# Interface variants of a minibinder against a Streptomyces Lsr2 protein

The target was an Lsr2 DNA-binding domain-containing protein from Streptomyces.

Target sequence: MNYSGNVELTPAKMKGLEADAEAYEAAEKEYEGQVEKLKKARDTAAEKFKKSLEAAGVRPIEPKKLTPDDLKKIRLWASRNGHTINPKARIPGTIRAGYDKAAAEGKLQDDEKI

Starting minibinder sequence: SPAARARRRIHRREALLLLAEFRRVMGDLAREYLDDAGGVSPDTMRRIEQTLGNLDRELEQLVNELIARIAAQ

A model of the two together, with the target as the first chain:
């Protein structure tokens, strides 16, 4: 059964669709290359700024060294939030960031607070 | 074509988001390194602000150039 009369893909329509797809893909690749260059320029700018801070004698605020009790509190929060951490491994950076966010939002239980 | 217009719109939005993310990251970095001006001389603060302003203008220009190239596609 053929109901495709007015929507039938003629050879000319097929050629046009193929050209459009090729132009789209070429534009995507060009954009991706330019974005990569821009991301590198961004990273270079951030590094330059960081080095100018260091040259001025400005130091990052050093995070407090975590005691074993501090680590226990972070692990307790992680467990309550469904994260599994190897007890012998460092706390993953993503889990530590989640803990810090929860602390800032006032969402820690009393036994999780450092 | 409609697809090309949609692509350009998406790419322009993404380019602007890159600039916004850069400004956010640089602002966070500046706050992380600088206390409430207590340990930094006025001359040092001025140099830091000038450096940040120069880097922001440079990256904004690159983003604007990318947006112009997107419009020409």

All structures and effects on binding were computational judgments from structure prediction, and none was measured.

## Step 1: R7A, E32N and Q73R

On the binder's first helix, R7 rested against target Y24 and A27, and E32 grazed target P60 and I61. The terminal Q73 hydrogen-bonded to target E30. With all three swapped, predicted binding was far weaker, leaving the starting design as the current lead. The variant could not be placed reliably, so losing the long arginine side chain was only one possible cause.

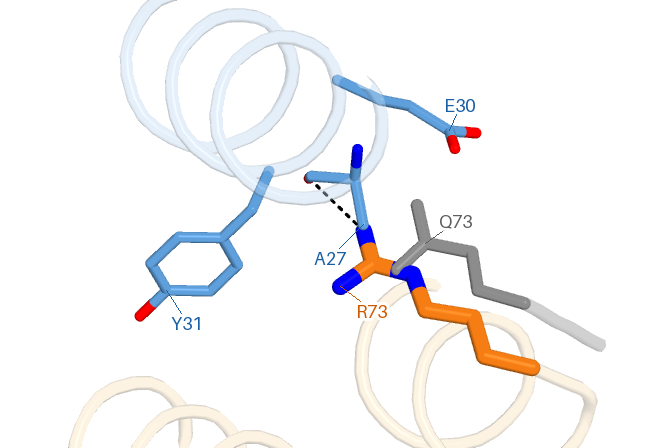
Q73R near target A27, E30 and Y31, with the old side chain gray, the new one orange and target residues blue. Throughout, dashed lines are the polar contacts of just the one model drawn; only those that persist from model to model count as bonds in the text.

## Step 2: F22D, I48W and L59Y

Binder F22, in the first helix, lay against target R42 and A45. In the second helix, I48 met target F49 and L53, while L59 met target L38, A41 and R42. These swaps were predicted to impair binding severely and were discarded. No dependable complex emerged, although a buried aspartate or an oversized tryptophan could have disrupted this largely nonpolar surface.

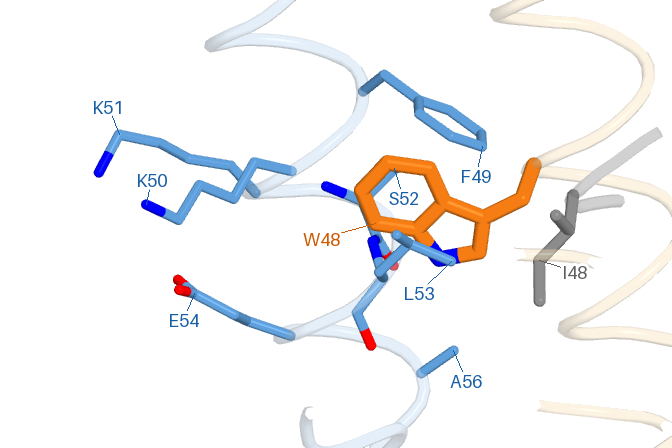
I48W overlaid on the earlier design's pose, beside target F49, S52 and L53.

## Step 3: A3V, E14I and L66M

In the first helix, binder A3 touched target Y24 and E14 hydrogen-bonded to target Y31. From the second, L66 contacted target Y31 and Q34. Predicted affinity was lower after the swaps, and the current lead stood. Isoleucine could not have retained the glutamate's hydrogen bond, but the binding geometry was too uncertain to establish a cause.

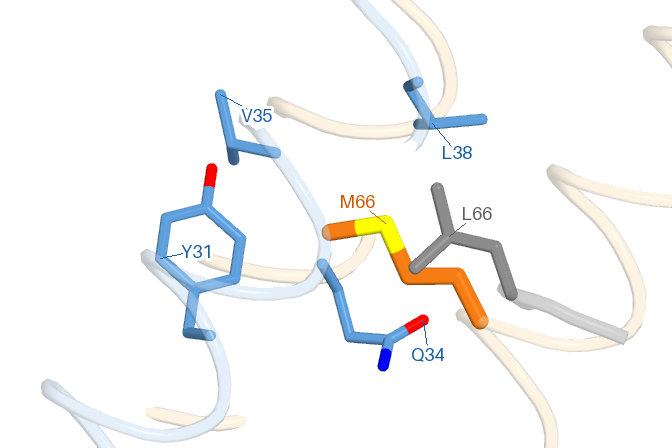
L66M among target Y31, Q34, V35 and L38.

## Step 4: A3L, Y33I and Q73K

Binder Y33, late in the first helix, nestled among target K50, L53, V58, R59 and P60. It was swapped along with A3 and Q73, the partners of target Y24 and E30. The combination was expected to reduce affinity greatly and was dropped. Its placement was unreliable, but isoleucine was plausibly too short to span the target's helix and adjoining loop as tyrosine had.

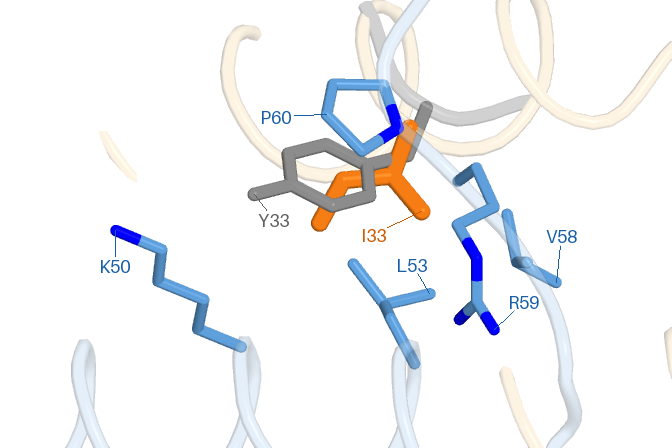
Y33I superimposed on the earlier design's pose, with target K50, L53, V58, R59 and P60.

## Step 5: E14V, A15S and M26L

All three swaps fell in the binder's first helix, where E14 bonded to target Y31, A15 brushed the same ring, and M26 lay against target A46 and F49. Predicted binding was much weaker, so none was kept. With no trustworthy arrangement to inspect, a lost hydrogen bond and a poorer fit of branched leucine both remained possible.

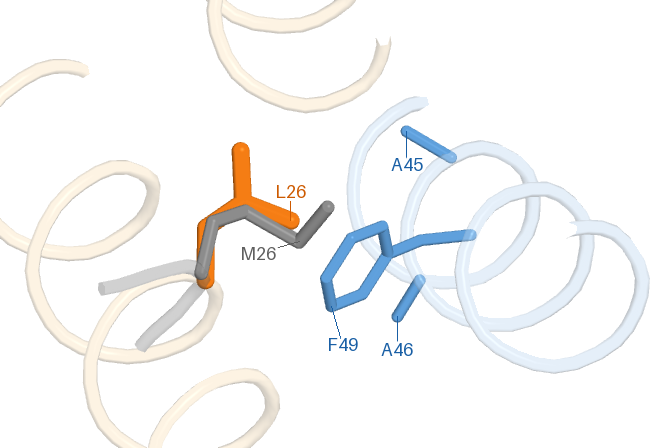
M26L facing target A45, A46 and F49.

## Step 6: I10R

Binder I10, in the first helix, had no consistent contact with the target. Swapping it for arginine was predicted to improve binding, and this variant became the current lead.

R10 formed a hydrogen bond to target Y24 and a salt bridge with target E28, while binder A3 loosened its contact with that tyrosine. Because the swap came alone, the gain could be assigned to it. Arginine's length and positive charge probably let it engage polar partners unavailable to isoleucine.

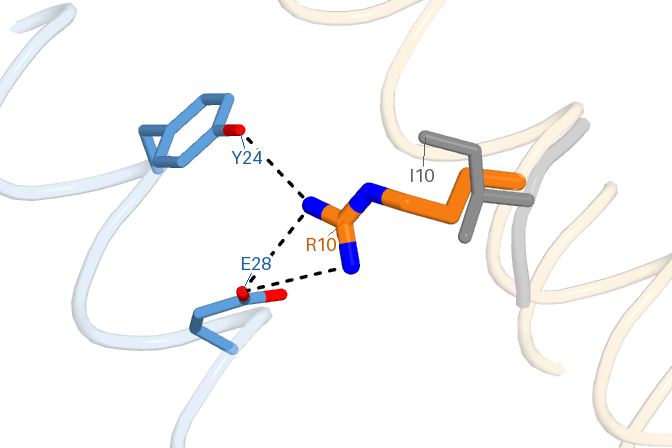
I10R with target Y24 and E28.

## Step 7: R7G, E21R and L52F

In the current lead, R7 leaned on target Y24 and A27, E21 formed a salt bridge with target R42, and second-helix L52 touched target F49. The swaps gave far lower predicted affinity and were set aside. No credible binding mode remained. Glycine may have destabilized the first helix, the new arginine may have repelled target R42, or phenylalanine may have crowded target F49.

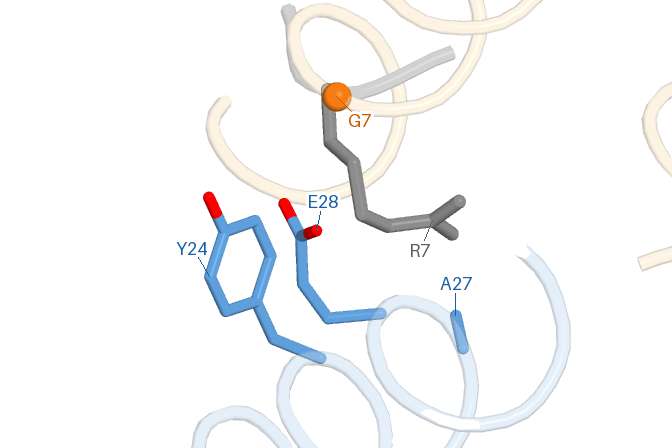
R7G beside target Y24, A27 and E28.

## Step 8: R10K, A37Y and R69K

Binder R10 linked target Y24 and E28, loop residue A37 had no regular partner, and second-helix R69 skimmed target E30 and Q34. Predicted binding weakened, and the current lead was retained.

K10 preserved the salt bridge but lacked the hydrogen bond to target Y24. Binder Y37 found no partner, and K69 only grazed target Q34. Lysine's single amino group seemed less able than arginine's broad guanidinium to serve two residues.

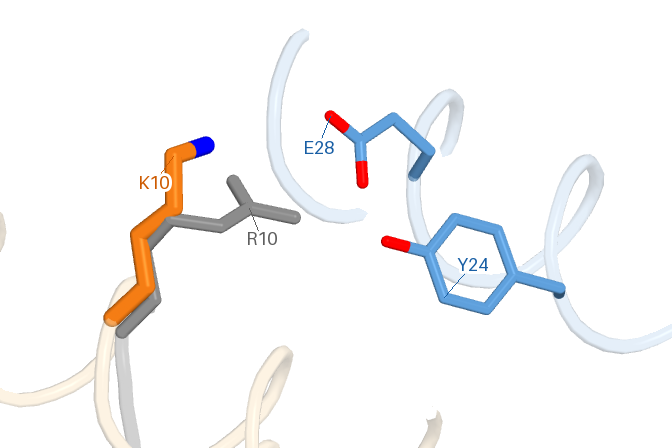
R10K opposite target Y24 and E28.

## Step 9: A3Y, R7V and L66N

Binder A3 now only brushed target Y24, whereas R7 covered target Y24 and A27, and L66 met target Y31 and Q34. Replacing them was expected to reduce affinity sharply, and the variant was abandoned. Its contacts could not be assigned with confidence. Valine's short reach and modest helix propensity offered one explanation, consistent with the earlier losses involving binder position 7.

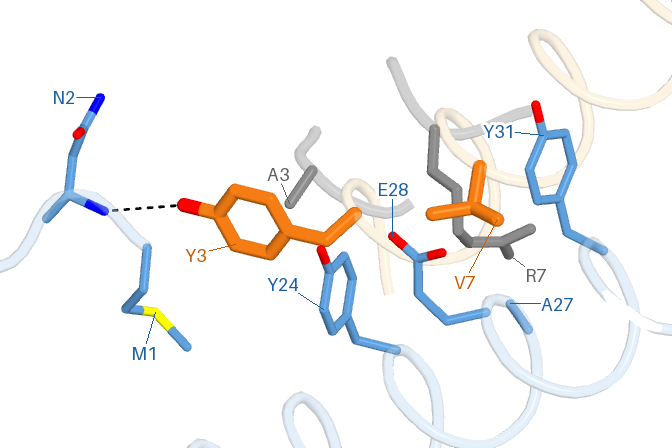
R7V and A3Y near target Y24, A27, E28 and Y31.

## Step 10: E14Q, L34Y and I48K

Binder E14 hydrogen-bonded to target Y31, L34 at the first helix's end touched target V58, and I48 sat against target F49 and L53. Predicted affinity fell far below that of the current lead, which was kept.

Q14 maintained the hydrogen bond, but Y34 had no lasting contact and K48 retained only target L53. Binder H11 also lost a backbone hydrogen bond with target Y31. Placing lysine's charge on a hydrophobic patch was a likely contributor.

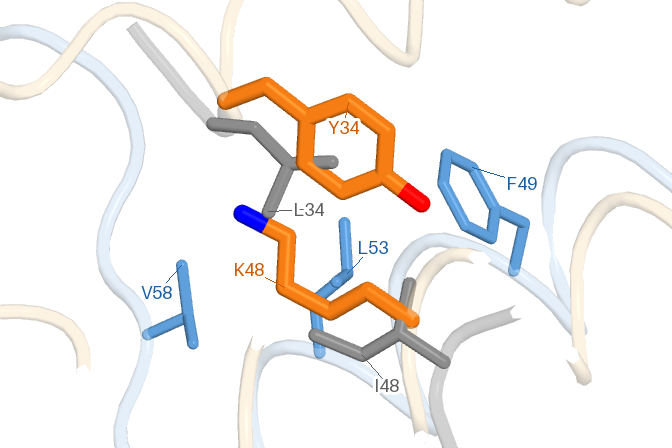
I48K and L34Y around target F49, L53 and V58.

## Step 11: A15T, L29G and L66F

In the first helix, A15 lightly touched target Y31 and L29 lay across target F49 and K50. Binder L66 adjoined target Y31 and Q34. This set was predicted to impair binding and was not carried forward.

T15 made only marginal contacts, F66 shifted to target Q34, K37 and L38, and G29 disengaged. Binder T51 and E58 gained polar links to target S52 and K48, but E21, M26 and Y33 each lost an interaction. Glycine may have loosened the first helix's hold.

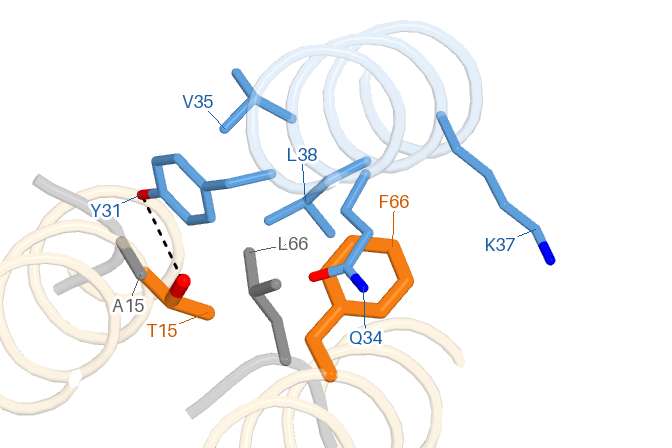
L66F and A15T alongside target Y31, Q34, K37 and L38.

## Step 12: F22A, E32V and L59M

Binder F22 contacted target R42 and A45, E32 shared a backbone hydrogen bond with target I61, and L59 only skirted target L38, A41 and R42. Predicted binding was essentially unchanged, and the current lead stayed.

A22 still reached target R42, V32 kept the backbone bond, and M59 settled against target A41 and R42. Either the phenylalanine ring was dispensable or the methionine compensated for its removal.

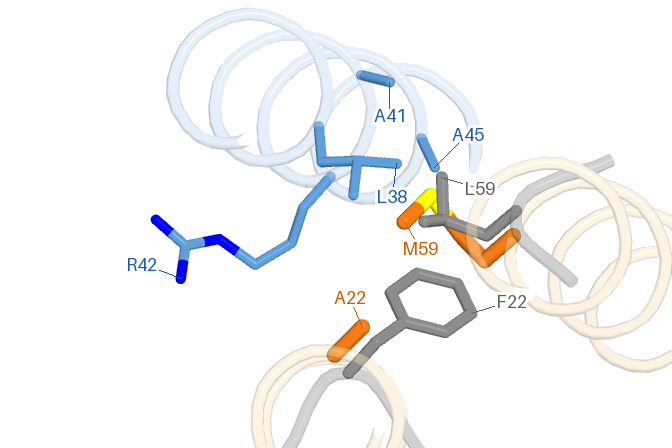
L59M and F22A with target L38, A41, R42 and A45.

## Step 13: H11F, L66A and I70V

First-helix H11 lay against target E28 and Y31 and hydrogen-bonded with both. On the second helix, L66 touched target Y31 and Q34, and I70 also met that tyrosine. Predicted affinity was higher, and all three swaps entered the current lead.

F11 contacted target Y31, Q34 and V35, A66 met target Q34 and L38, and V70 met target Y31 and Q34. Binder R7 gained a salt bridge with target E28, while both R7 and R10 exchanged target Y24 for Y31. The smaller second-helix residues may have allowed closer seating, although no swap was isolated.

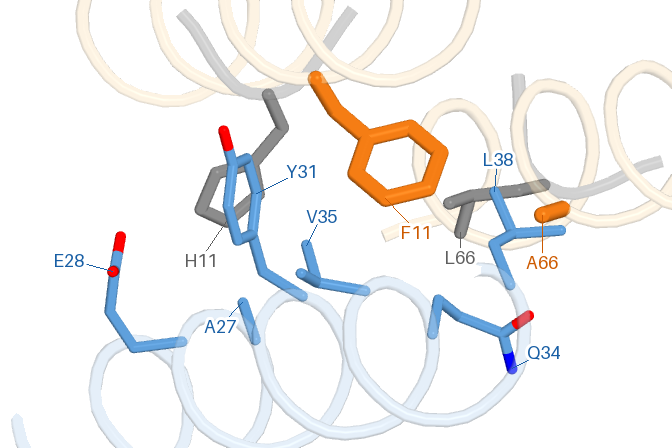
H11F and L66A near target E28, Y31, Q34, V35 and L38.

## Step 14: F11H, L29I and L59Y

Binder F11, which faced target Y31, Q34 and V35, reverted to histidine. Of the other swapped residues, L29 touched target K50 and L53, and L59 touched target A41 and R42. Together the swaps were expected to enhance affinity, and the variant became the current lead.

H11 recovered its hydrogen bonds, and binder R7 and R10 returned to target Y24. I29 fitted against target A46, F49 and K50. Y59 lay along target L38, A41 and R42 and hydrogen-bonded to the backbone of that leucine. The added polar anchoring probably helped, and the result suggested that L59Y alone had not caused the loss in step 2.

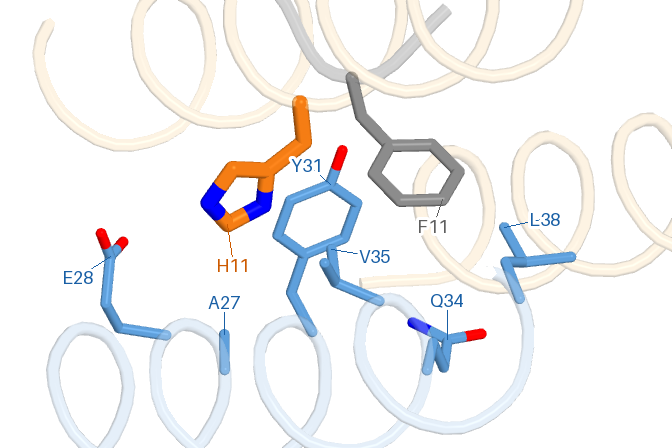
F11H amid target E28, Y31, Q34 and V35.

## Step 15: H11V, E14L and D35L

Binder H11 again bonded to target E28 and Y31, E14 rested on that tyrosine, and loop residue D35 glanced off target I61. Weaker binding was predicted, so the swaps were dropped.

V11 kept only nonpolar contact with target Y31, L14 reached target Y31 and V35, and L35 had no stable partner. Binder R10 and A15 also lost hydrogen bonds. Extra hydrophobic contact apparently could not replace this polar network.

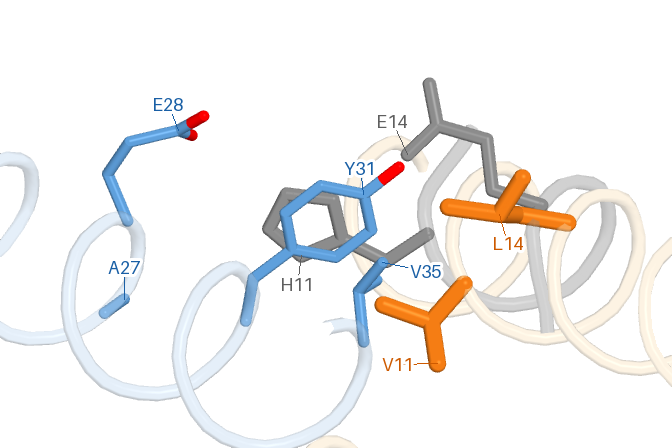
H11V and E14L beside target A27, E28, Y31 and V35.

## Step 16: V25L, Y59I and V63W

First-helix V25 sat at the fringe of target R42 and A46. Binder Y59 and V63 both touched target L38, with the tyrosine also bonding to its backbone. A large drop in affinity was predicted, leaving the current lead in place.

L25 met target R42 and W63 stayed on target L38, but I59 contacted target A41 and A45 without the hydrogen bond. Binder L18 lost target L38 and K39, suggesting that bulky tryptophan, the missing tyrosine or both had disturbed the central interface.

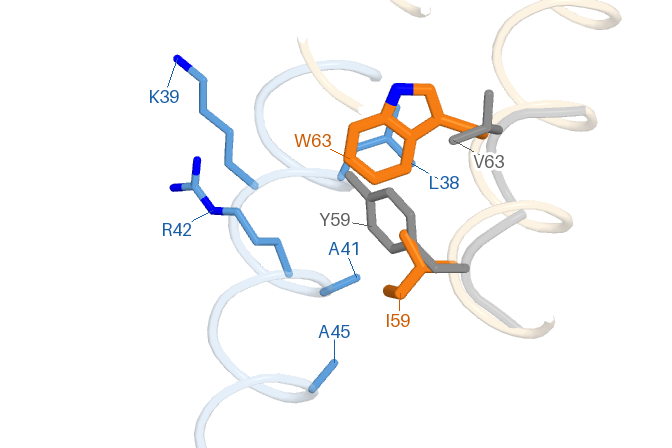
Y59I and V63W facing target L38, K39, A41, R42 and A45.

## Step 17: R7K, E21L and E32W

Binder R7 spanned target Y24 and A27, E21 grazed target R42, and E32 touched target P60 while bonding to the backbone of target I61. The swaps lowered predicted affinity and were not adopted.

K7 reached only target Y24, L21 remained peripheral, and W32 kept target P60 but lost the backbone bond. Binder R10 and A15 lost hydrogen bonds, although E14 gained one. Since valine had preserved the backbone bond at position 32, tryptophan's bulk was a likelier problem there than the missing charge.

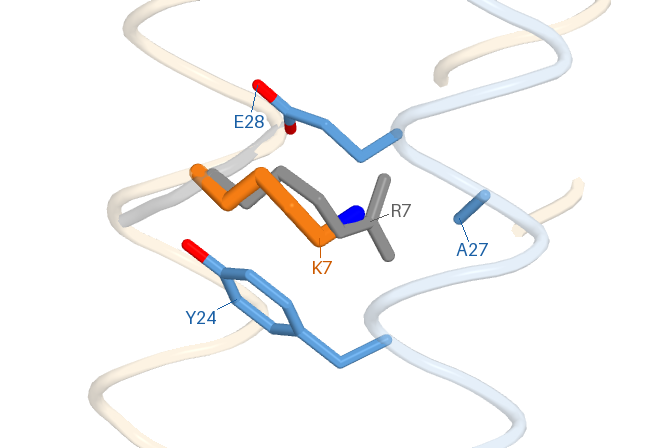
R7K next to target Y24, A27 and E28.

## Step 18: R10Y, E14V and L55V

Binder R10 engaged target Y24 and E28, E14 leaned on target Y31, and second-helix L55 covered target A45, K48 and F49. Predicted binding was far weaker, and the current lead was unchanged.

Y10 made no persistent contact, V14 stayed on target Y31, and V55 reached only target A45. A new salt bridge from binder E58 to target K48 apparently could not offset the lost arginine interactions and reduced hydrophobic coverage.

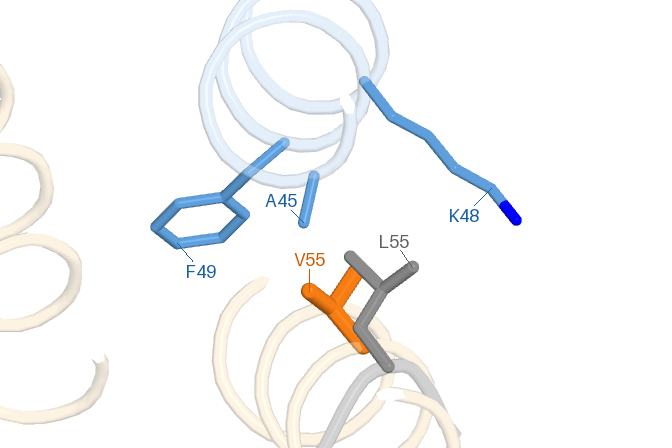
L55V with target A45, K48 and F49.

## The final design and the target's preferences

The variant from step 14 ranked highest, with far stronger predicted binding than the start and a confidently modelled interface. It carried I10R, L29I, L59Y, L66A and I70V.

Final sequence: SPAARARRRRHRREALLLLAEFRRVMGDIAREYLDDAGGVSPDTMRRIEQTLGNLDREYEQLVNEAIARVAAQ

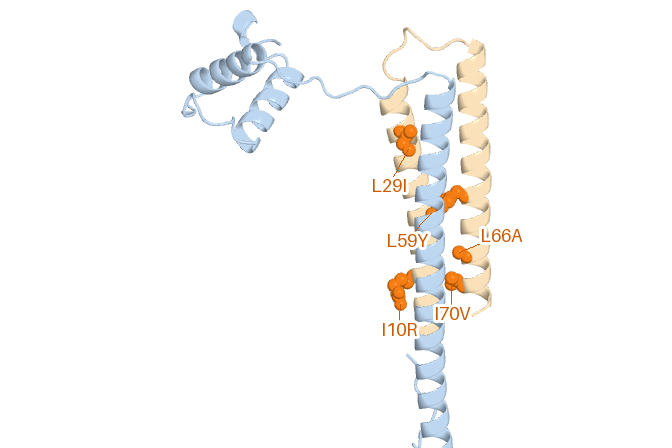
The final complex, with the target pale blue, the binder pale orange and side chains differing from the start as orange spheres.

Around target Y24, E28 and Y31, the predictions favored arginines at binder positions 7 and 10, histidine at 11 and glutamate at 14. Only R10 was supported by an isolated swap, and phenylalanine at 11 also appeared in an improved variant. Nearby, small nonpolar residues suited binder positions 66 and 70.

In the middle, the favored arrangement surrounded target L38 with binder L18, V63 and a hydrogen-bonding tyrosine at 59. Farther along, hydrophobic binder residues M26, I29, A30, I48, L52 and L55 enclosed target F49. Binder Y33 bridged the target's helix and loop, and the backbone at position 32 paired with target I61.

The predictions disfavored variants that shortened binder R7, Y33 or L55, put glycine in the first helix, introduced charge at 22 or 48, or placed tryptophan at 32, 48 or 63. Those swaps all came in combinations, so each remained a caution rather than an individually established cause.